Student: The target is the CsbD-like protein of Proteiniclasticum ruminis: MSDMKDKFDIEKDRVKGKFNEAVGEATDDEAQELKGKLQQKKADLREDFEEAKDKVSEKINDILDRDDKNR

The starting minibinder is: DSKAEELIKEAKEFIDKEVKKIEKFIDSDPDEAKEKYDELLNQIITEFFKIAAEIVKIAKKDKKEARRIAKKGSRLVEKSFKRLEDLKDKIAKR

Predicted starting complex, target first:
Amino acid sequence: MSDMKDKFDIEKDRVKGKFNEAVGEATDDEAQELKGKLQQKKADLREDFEEAKDKVSEKINDILDRDDKNR
Amino acid sequence: DSKAEELIKEAKEFIDKEVKKIEKFIDSDPDEAKEKYDELLNQIITEFFKIAAEIVKIAKKDKKEARRIAKKGSRLVEKSFKRLEDLKDKIAKR
């Protein structure tokens, strides 16, 4: 019901997911890495419900910056 | 001992201190409490990714040590978001 709660939940899952994916991958902990990927997917689905600006913006920026930013 | 462990310890202390500061403002200045809450959330997220980066560096040399520290980092992340959720709820009640 609260906008603050919805945004908090999205950011919480995204940050936890990024942390778990990064450290899981680096430590060869497949369960932790998978958990991180799933947490990020959960955040993406919730964001679609409230407009997935960050995901859409990041994809658009990646396309516009292909030859420079992610390489 | 490691930089990652130092950052985890410092983050725990920082978060505890800042949450207590914000709790002092909730009744007298709830708009300031909300503003400081948002600032704290951004600072904590930055610290989490600094910790992750240090764990990755350790993992290049010692994966067992990196896994040990990653568990500490994961616990920090979980506890920090729980504490921030509780603080958010206190602010919303005002």

Every structure and effect on binding here is computed, not measured.

Is predicted binding better after K34L, S74F and V77L together?

Tutor: No, it's far worse, with no reliable bound arrangement. In binder helix 3, Ser74 hydrogen-bonds to target Asn20 and Gln32, and Val77 rests against target Lys16 and Phe19. Lys34, in helix 2, only grazes target Met4. Phenylalanine cannot make serine's bonds and may crowd the site, but no single change can be blamed.

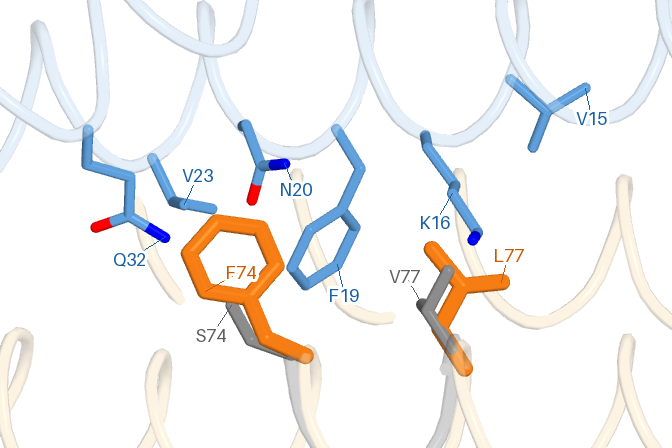
S74F and V77L overlaid on the parent's pose near target Lys16, Phe19, Asn20 and Gln32, with old side chains gray, new ones orange and target residues blue. These views use one predicted model apiece and draw its polar contacts as dashes; the text counts only contacts that most of the models share.

Student: Is Y37F expected to enhance or reduce affinity?

Tutor: To enhance it. Tyr37, in binder helix 2, lies against target Met4. Phe37 meets target Phe8 instead, as does binder Leu41. Removing the hydroxyl probably suits this nonpolar patch. Y37F joins the parent sequence.

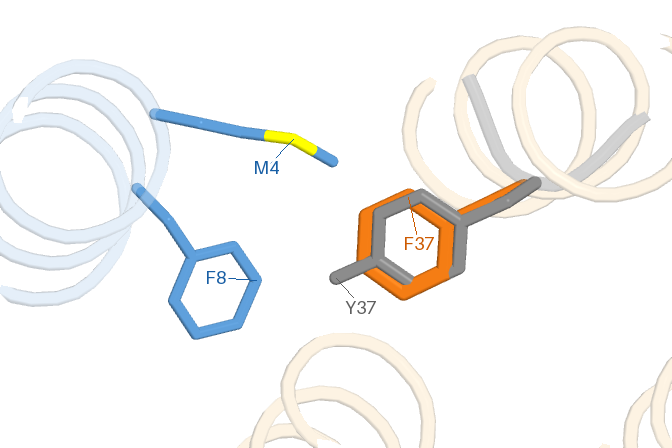
Y37F with target Met4 and Phe8.

Student: Is the A70M mutant predicted to bind worse than the parent sequence?

Tutor: Yes, far worse. Ala70, in binder helix 3, sits against target Val23, and with methionine no dependable complex emerges. There is probably room for only a small side chain.

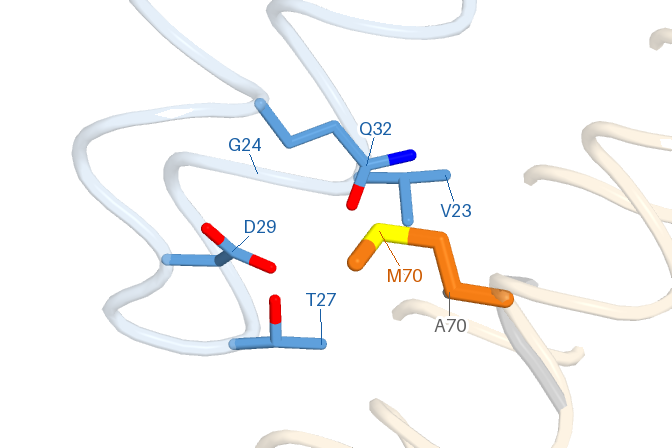
A70M overlaid on the parent's pose near target Val23, Thr27 and Gln32.

Student: Does modelled binding improve after R67A?

Tutor: No, it worsens. Arg67, in binder helix 3, leans on target Thr27 and hydrogen-bonds to its backbone, whereas alanine hardly reaches it. Binder Lys63 also loses its bond to target Ala26's backbone, so the long arginine seems to steady this end of the interface.

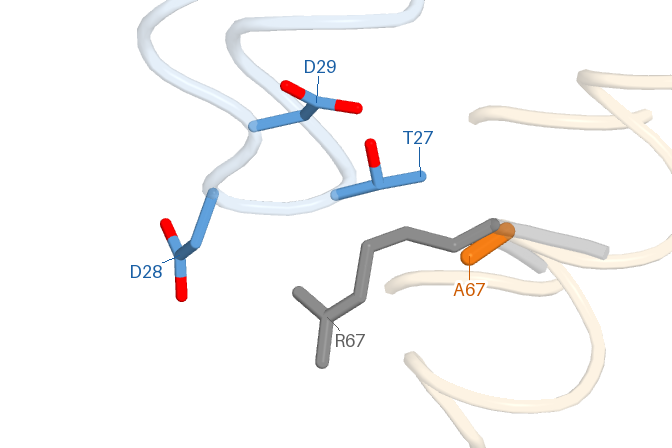
R67A with target Thr27, Asp28 and Asp29.

Student: Should we expect F49D, S74T and K88L together to raise or lower affinity?

Tutor: To raise it. In binder helix 2, Phe49 covers target Val15 and Lys18, while Asp49 forms a salt bridge with Lys18. In helix 3, Thr74 keeps serine's hydrogen bond to target Gln32, and Leu88 keeps lysine's contacts with target Met4, Lys5 and Phe8. Binder Arg67 also gains a salt bridge with target Asp28. Leucine plausibly suits its greasy, positively charged surroundings better than lysine, but the credit cannot be divided. All three are carried forward.

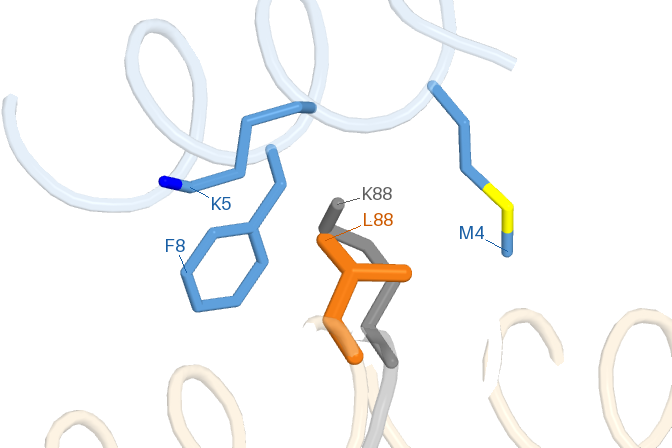
K88L with target Met4, Lys5 and Phe8.

Student: Is I55Y a worse binder than the parent sequence in the predictions?

Tutor: Yes, much worse. Ile55, in binder helix 2, contacts target Val23, and tyrosine reaches target Phe19 as well. But binder Val56 and Lys63 lose their hold on target Ala26, suggesting that the bulky ring displaces its neighbours.

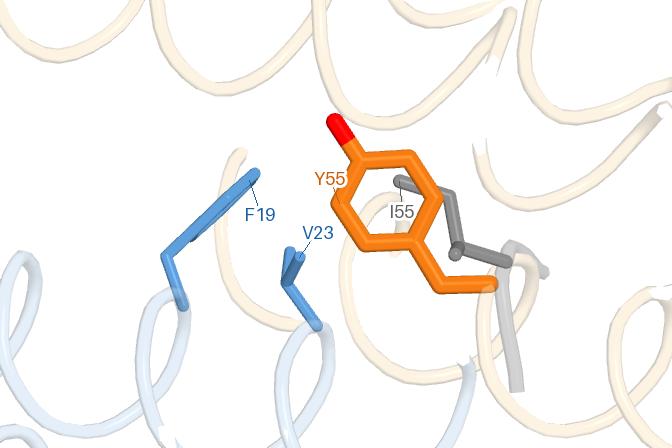
I55Y with target Phe19 and Val23, the parent overlaid on the mutant's pose.

Student: Is predicted binding better after E85P, or not?

Tutor: It's far worse, and the binder finds no convincing placement. Binder Glu85 forms salt bridges with target Lys5 and Lys12 and touches Phe8. Proline removes the charge and probably disrupts helix 3 too.

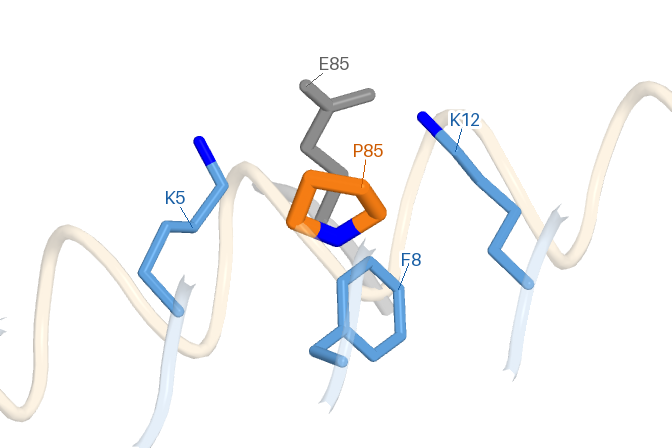
E85P overlaid on the parent's pose near target Lys5, Phe8 and Lys12.

Student: Are K34D, D49F and A52V together expected to be enhancing or reducing?

Tutor: Strongly reducing, leaving no trustworthy complex. All lie in binder helix 2, where Lys34 contacts target Met1 and Met4, Asp49 pairs with target Lys18, and Ala52 sits against target Phe19. Earlier designs accommodate Phe49, so I suspect a short acid beside the methionines or crowding by valine, though neither is isolated.

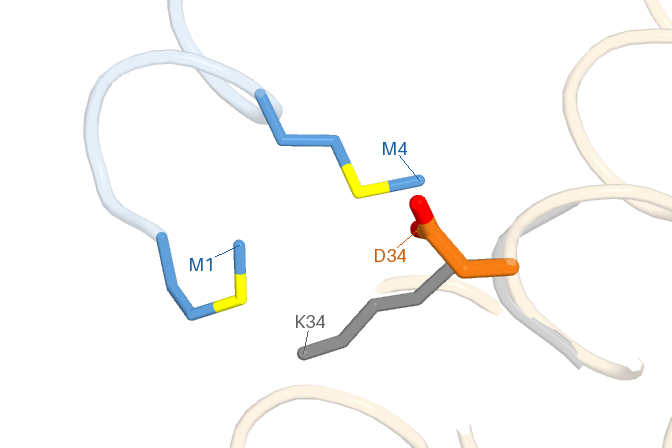
K34D overlaid on the parent's pose near target Met1 and Met4.

Student: Is the mutant with K63N, A66S and L84I predicted to be worse than the parent sequence?

Tutor: Yes, it is worse. In binder helix 3, Lys63 bonds to target Ala26's backbone and pairs with target Asp28. The shorter, neutral asparagine does neither, and binder Arg67 loses its Asp28 bridge too. Position 66 still just brushes target Thr27, and 84 still contacts target Phe8. That points to K63N, without proving it.

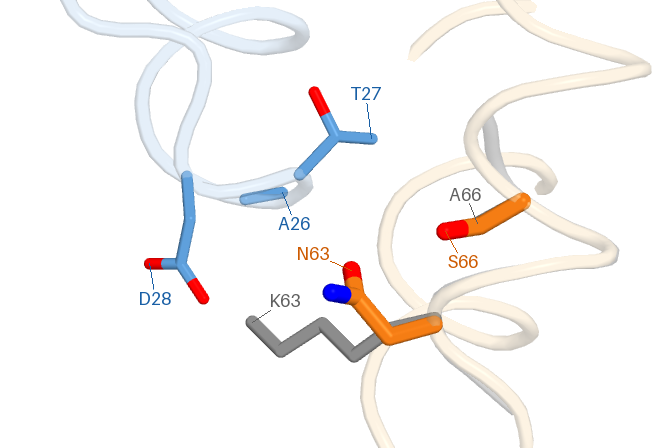
K63N and A66S with target Ala26, Thr27 and Asp28.

Student: Is modelled binding better after F81Y?

Tutor: No, far worse, and the binding arrangement becomes uncertain. Phe81, in binder helix 3, nestles among target Phe8, Lys12, Val15 and Lys16. An added hydroxyl may be hard to fit or hydrogen-bond among those rings and carbon chains.

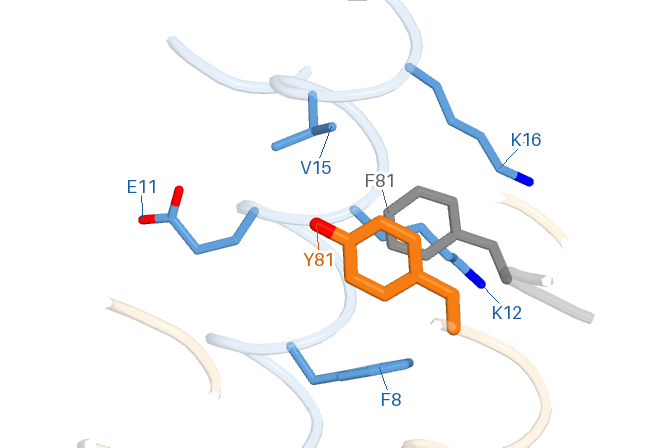
F81Y with target Phe8, Lys12, Val15 and Lys16.

Student: Is A92L expected to enhance or reduce affinity?

Tutor: To enhance it. Ala92, late in binder helix 3, has no lasting target contact, while leucine just reaches target Met4 and Lys5. Binder Arg94 now settles against Lys5, though binder Lys34 leaves target Met1. Leucine may extend the nonpolar edge, but such light contacts explain little. A92L enters the parent sequence.

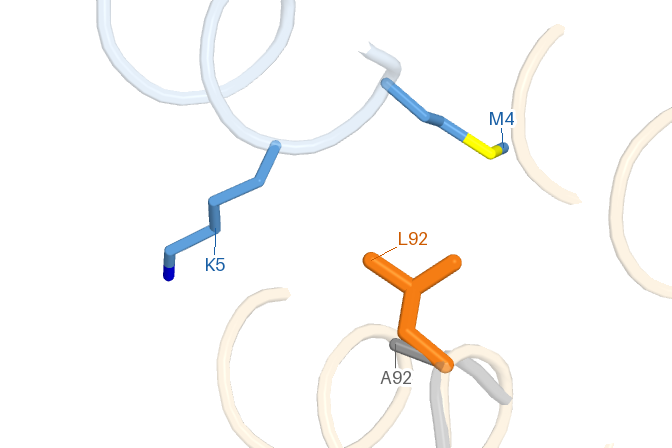
A92L with target Met4 and Lys5.

Student: Is F81W predicted to bind worse than the parent sequence?

Tutor: Yes, far worse. Tryptophan touches the same target residues as phenylalanine, while binder Leu41 shifts from target Glu11 to Phe8. The larger ring may fit awkwardly here, but the contacts don't account for so large a drop.

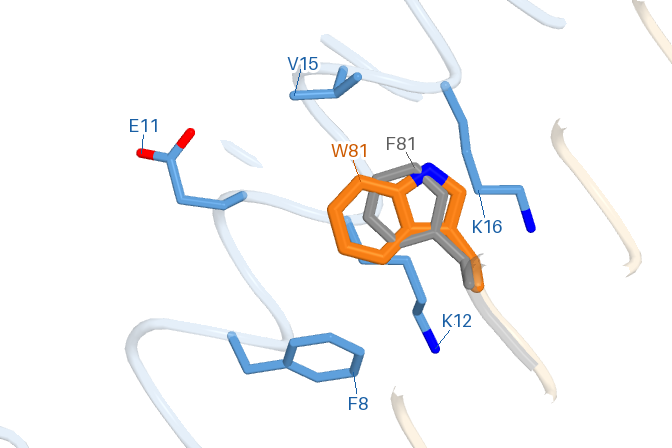
F81W with target Phe8, Lys12, Val15 and Lys16.

Student: Is predicted binding better after K9A, F81A and R94N?

Tutor: No, it's far worse, with no credible docking. Binder Lys9, in helix 1, has no regular target contact, and Arg94, in the tail, rests on target Lys5. Stripping away Phe81's ring, which contacts target Phe8, Lys12, Val15 and Lys16, is the likeliest cause, although the other changes may contribute.

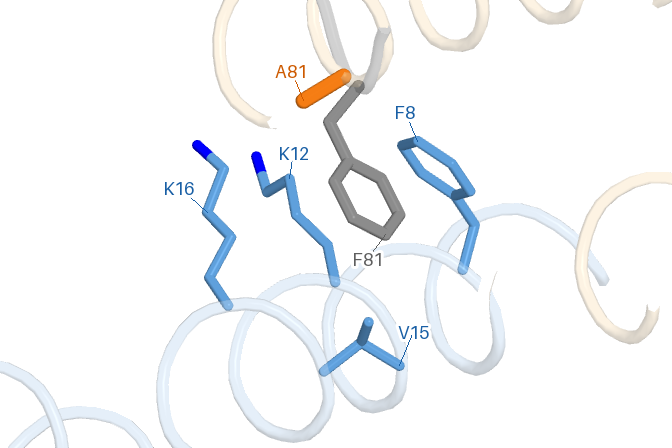
F81A overlaid on the parent's pose near target Phe8, Lys12, Val15 and Lys16.

Student: Is E78D expected to be enhancing or reducing?

Tutor: Expected to be neither. Either acid at this spot in binder helix 3 forms a salt bridge with target Lys16, so reach seems not to be limiting. Glu78 stays.

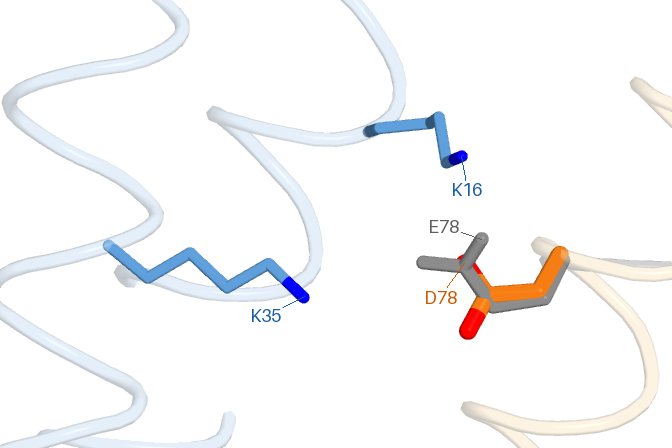
E78D with target Lys16 and Lys35.

Student: Does the mutant with D38E, F48N and F81W bind worse in the predictions than the parent sequence?

Tutor: No, it is about equivalent. In binder helix 2, Glu38 lies against target Met4 and Asn48 against target Val15, which their predecessors only skim. Trp81 keeps phenylalanine's partners. Since F81W alone fares so poorly, one or both companions apparently compensate, perhaps with the smaller residue 48 making room. None is kept.

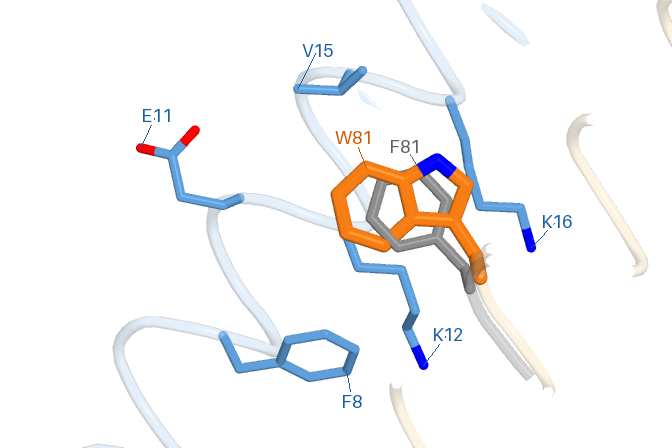
F81W with target Phe8, Glu11, Lys12, Val15 and Lys16.

Student: Is modelled binding better after D49L?

Tutor: Not better; about unchanged. Binder position 49 trades its salt bridge with target Lys18 for packing against the same residue. Lysine offers both a charged tip and a carbon chain, so either chemistry seems to serve. Asp49 stays.

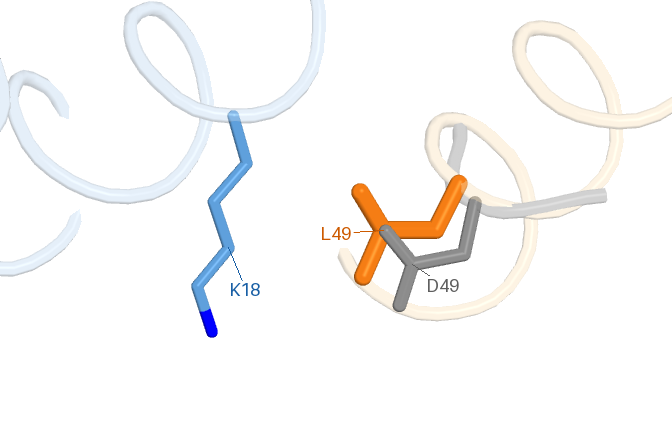
D49L with target Lys18.

Student: Is E32K expected to raise or lower affinity?

Tutor: Neither. This position in binder helix 2 makes no consistent target contact with either charge, which probably explains the indifference. Glu32 stays.

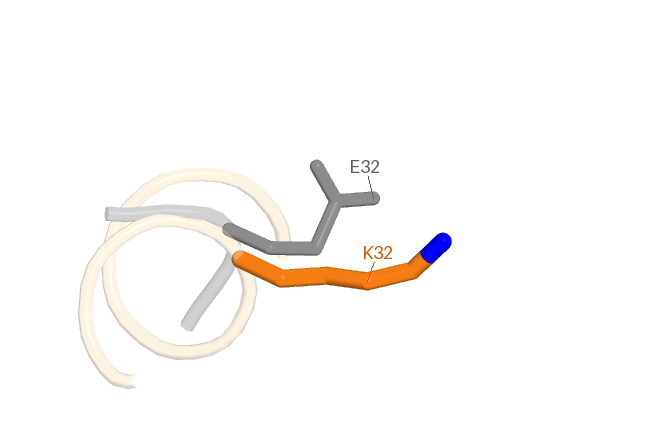
E32K, with no target residue close enough to be drawn.

Student: Which design comes out best overall?

Tutor: The one carrying Y37F, F49D, S74T, K88L and A92L, predicted to bind far better than the start, with a confidently modelled interface: DSKAEELIKEAKEFIDKEVKKIEKFIDSDPDEAKEKFDELLNQIITEFDKIAAEIVKIAKKDKKEARRIAKKGTRLVEKSFKRLEDLLDKILKR

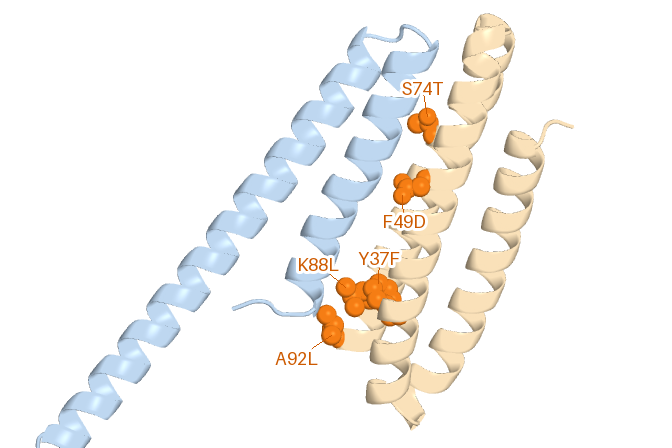
The final complex, with the target pale blue, the binder pale orange and side chains that differ from the start as orange spheres.

Student: What does this target want from a binder?

Tutor: The predictions favor nonpolar side chains from binder helices 2 and 3 along the target's Met4, Phe8, Val15, Phe19 and Val23. That means phenylalanine at binder positions 37 and 81, leucine at 88 and 92, compact isoleucine at 55 and small alanine at 70.

Around that strip they favor matching polar groups: long, basic Lys63 and Arg67 for the target's Ala26 to Asp28 stretch, a small hydroxyl residue at 74 for target Gln32, an acid at 78 for target Lys16, and Glu85 for target Lys5 and Lys12. Binder position 49 accepts aspartate or leucine.

They disfavor extra bulk at 55 or 70, shortening Arg67, proline at 85, and replacing Phe81, where tryptophan is tolerated only alongside other changes.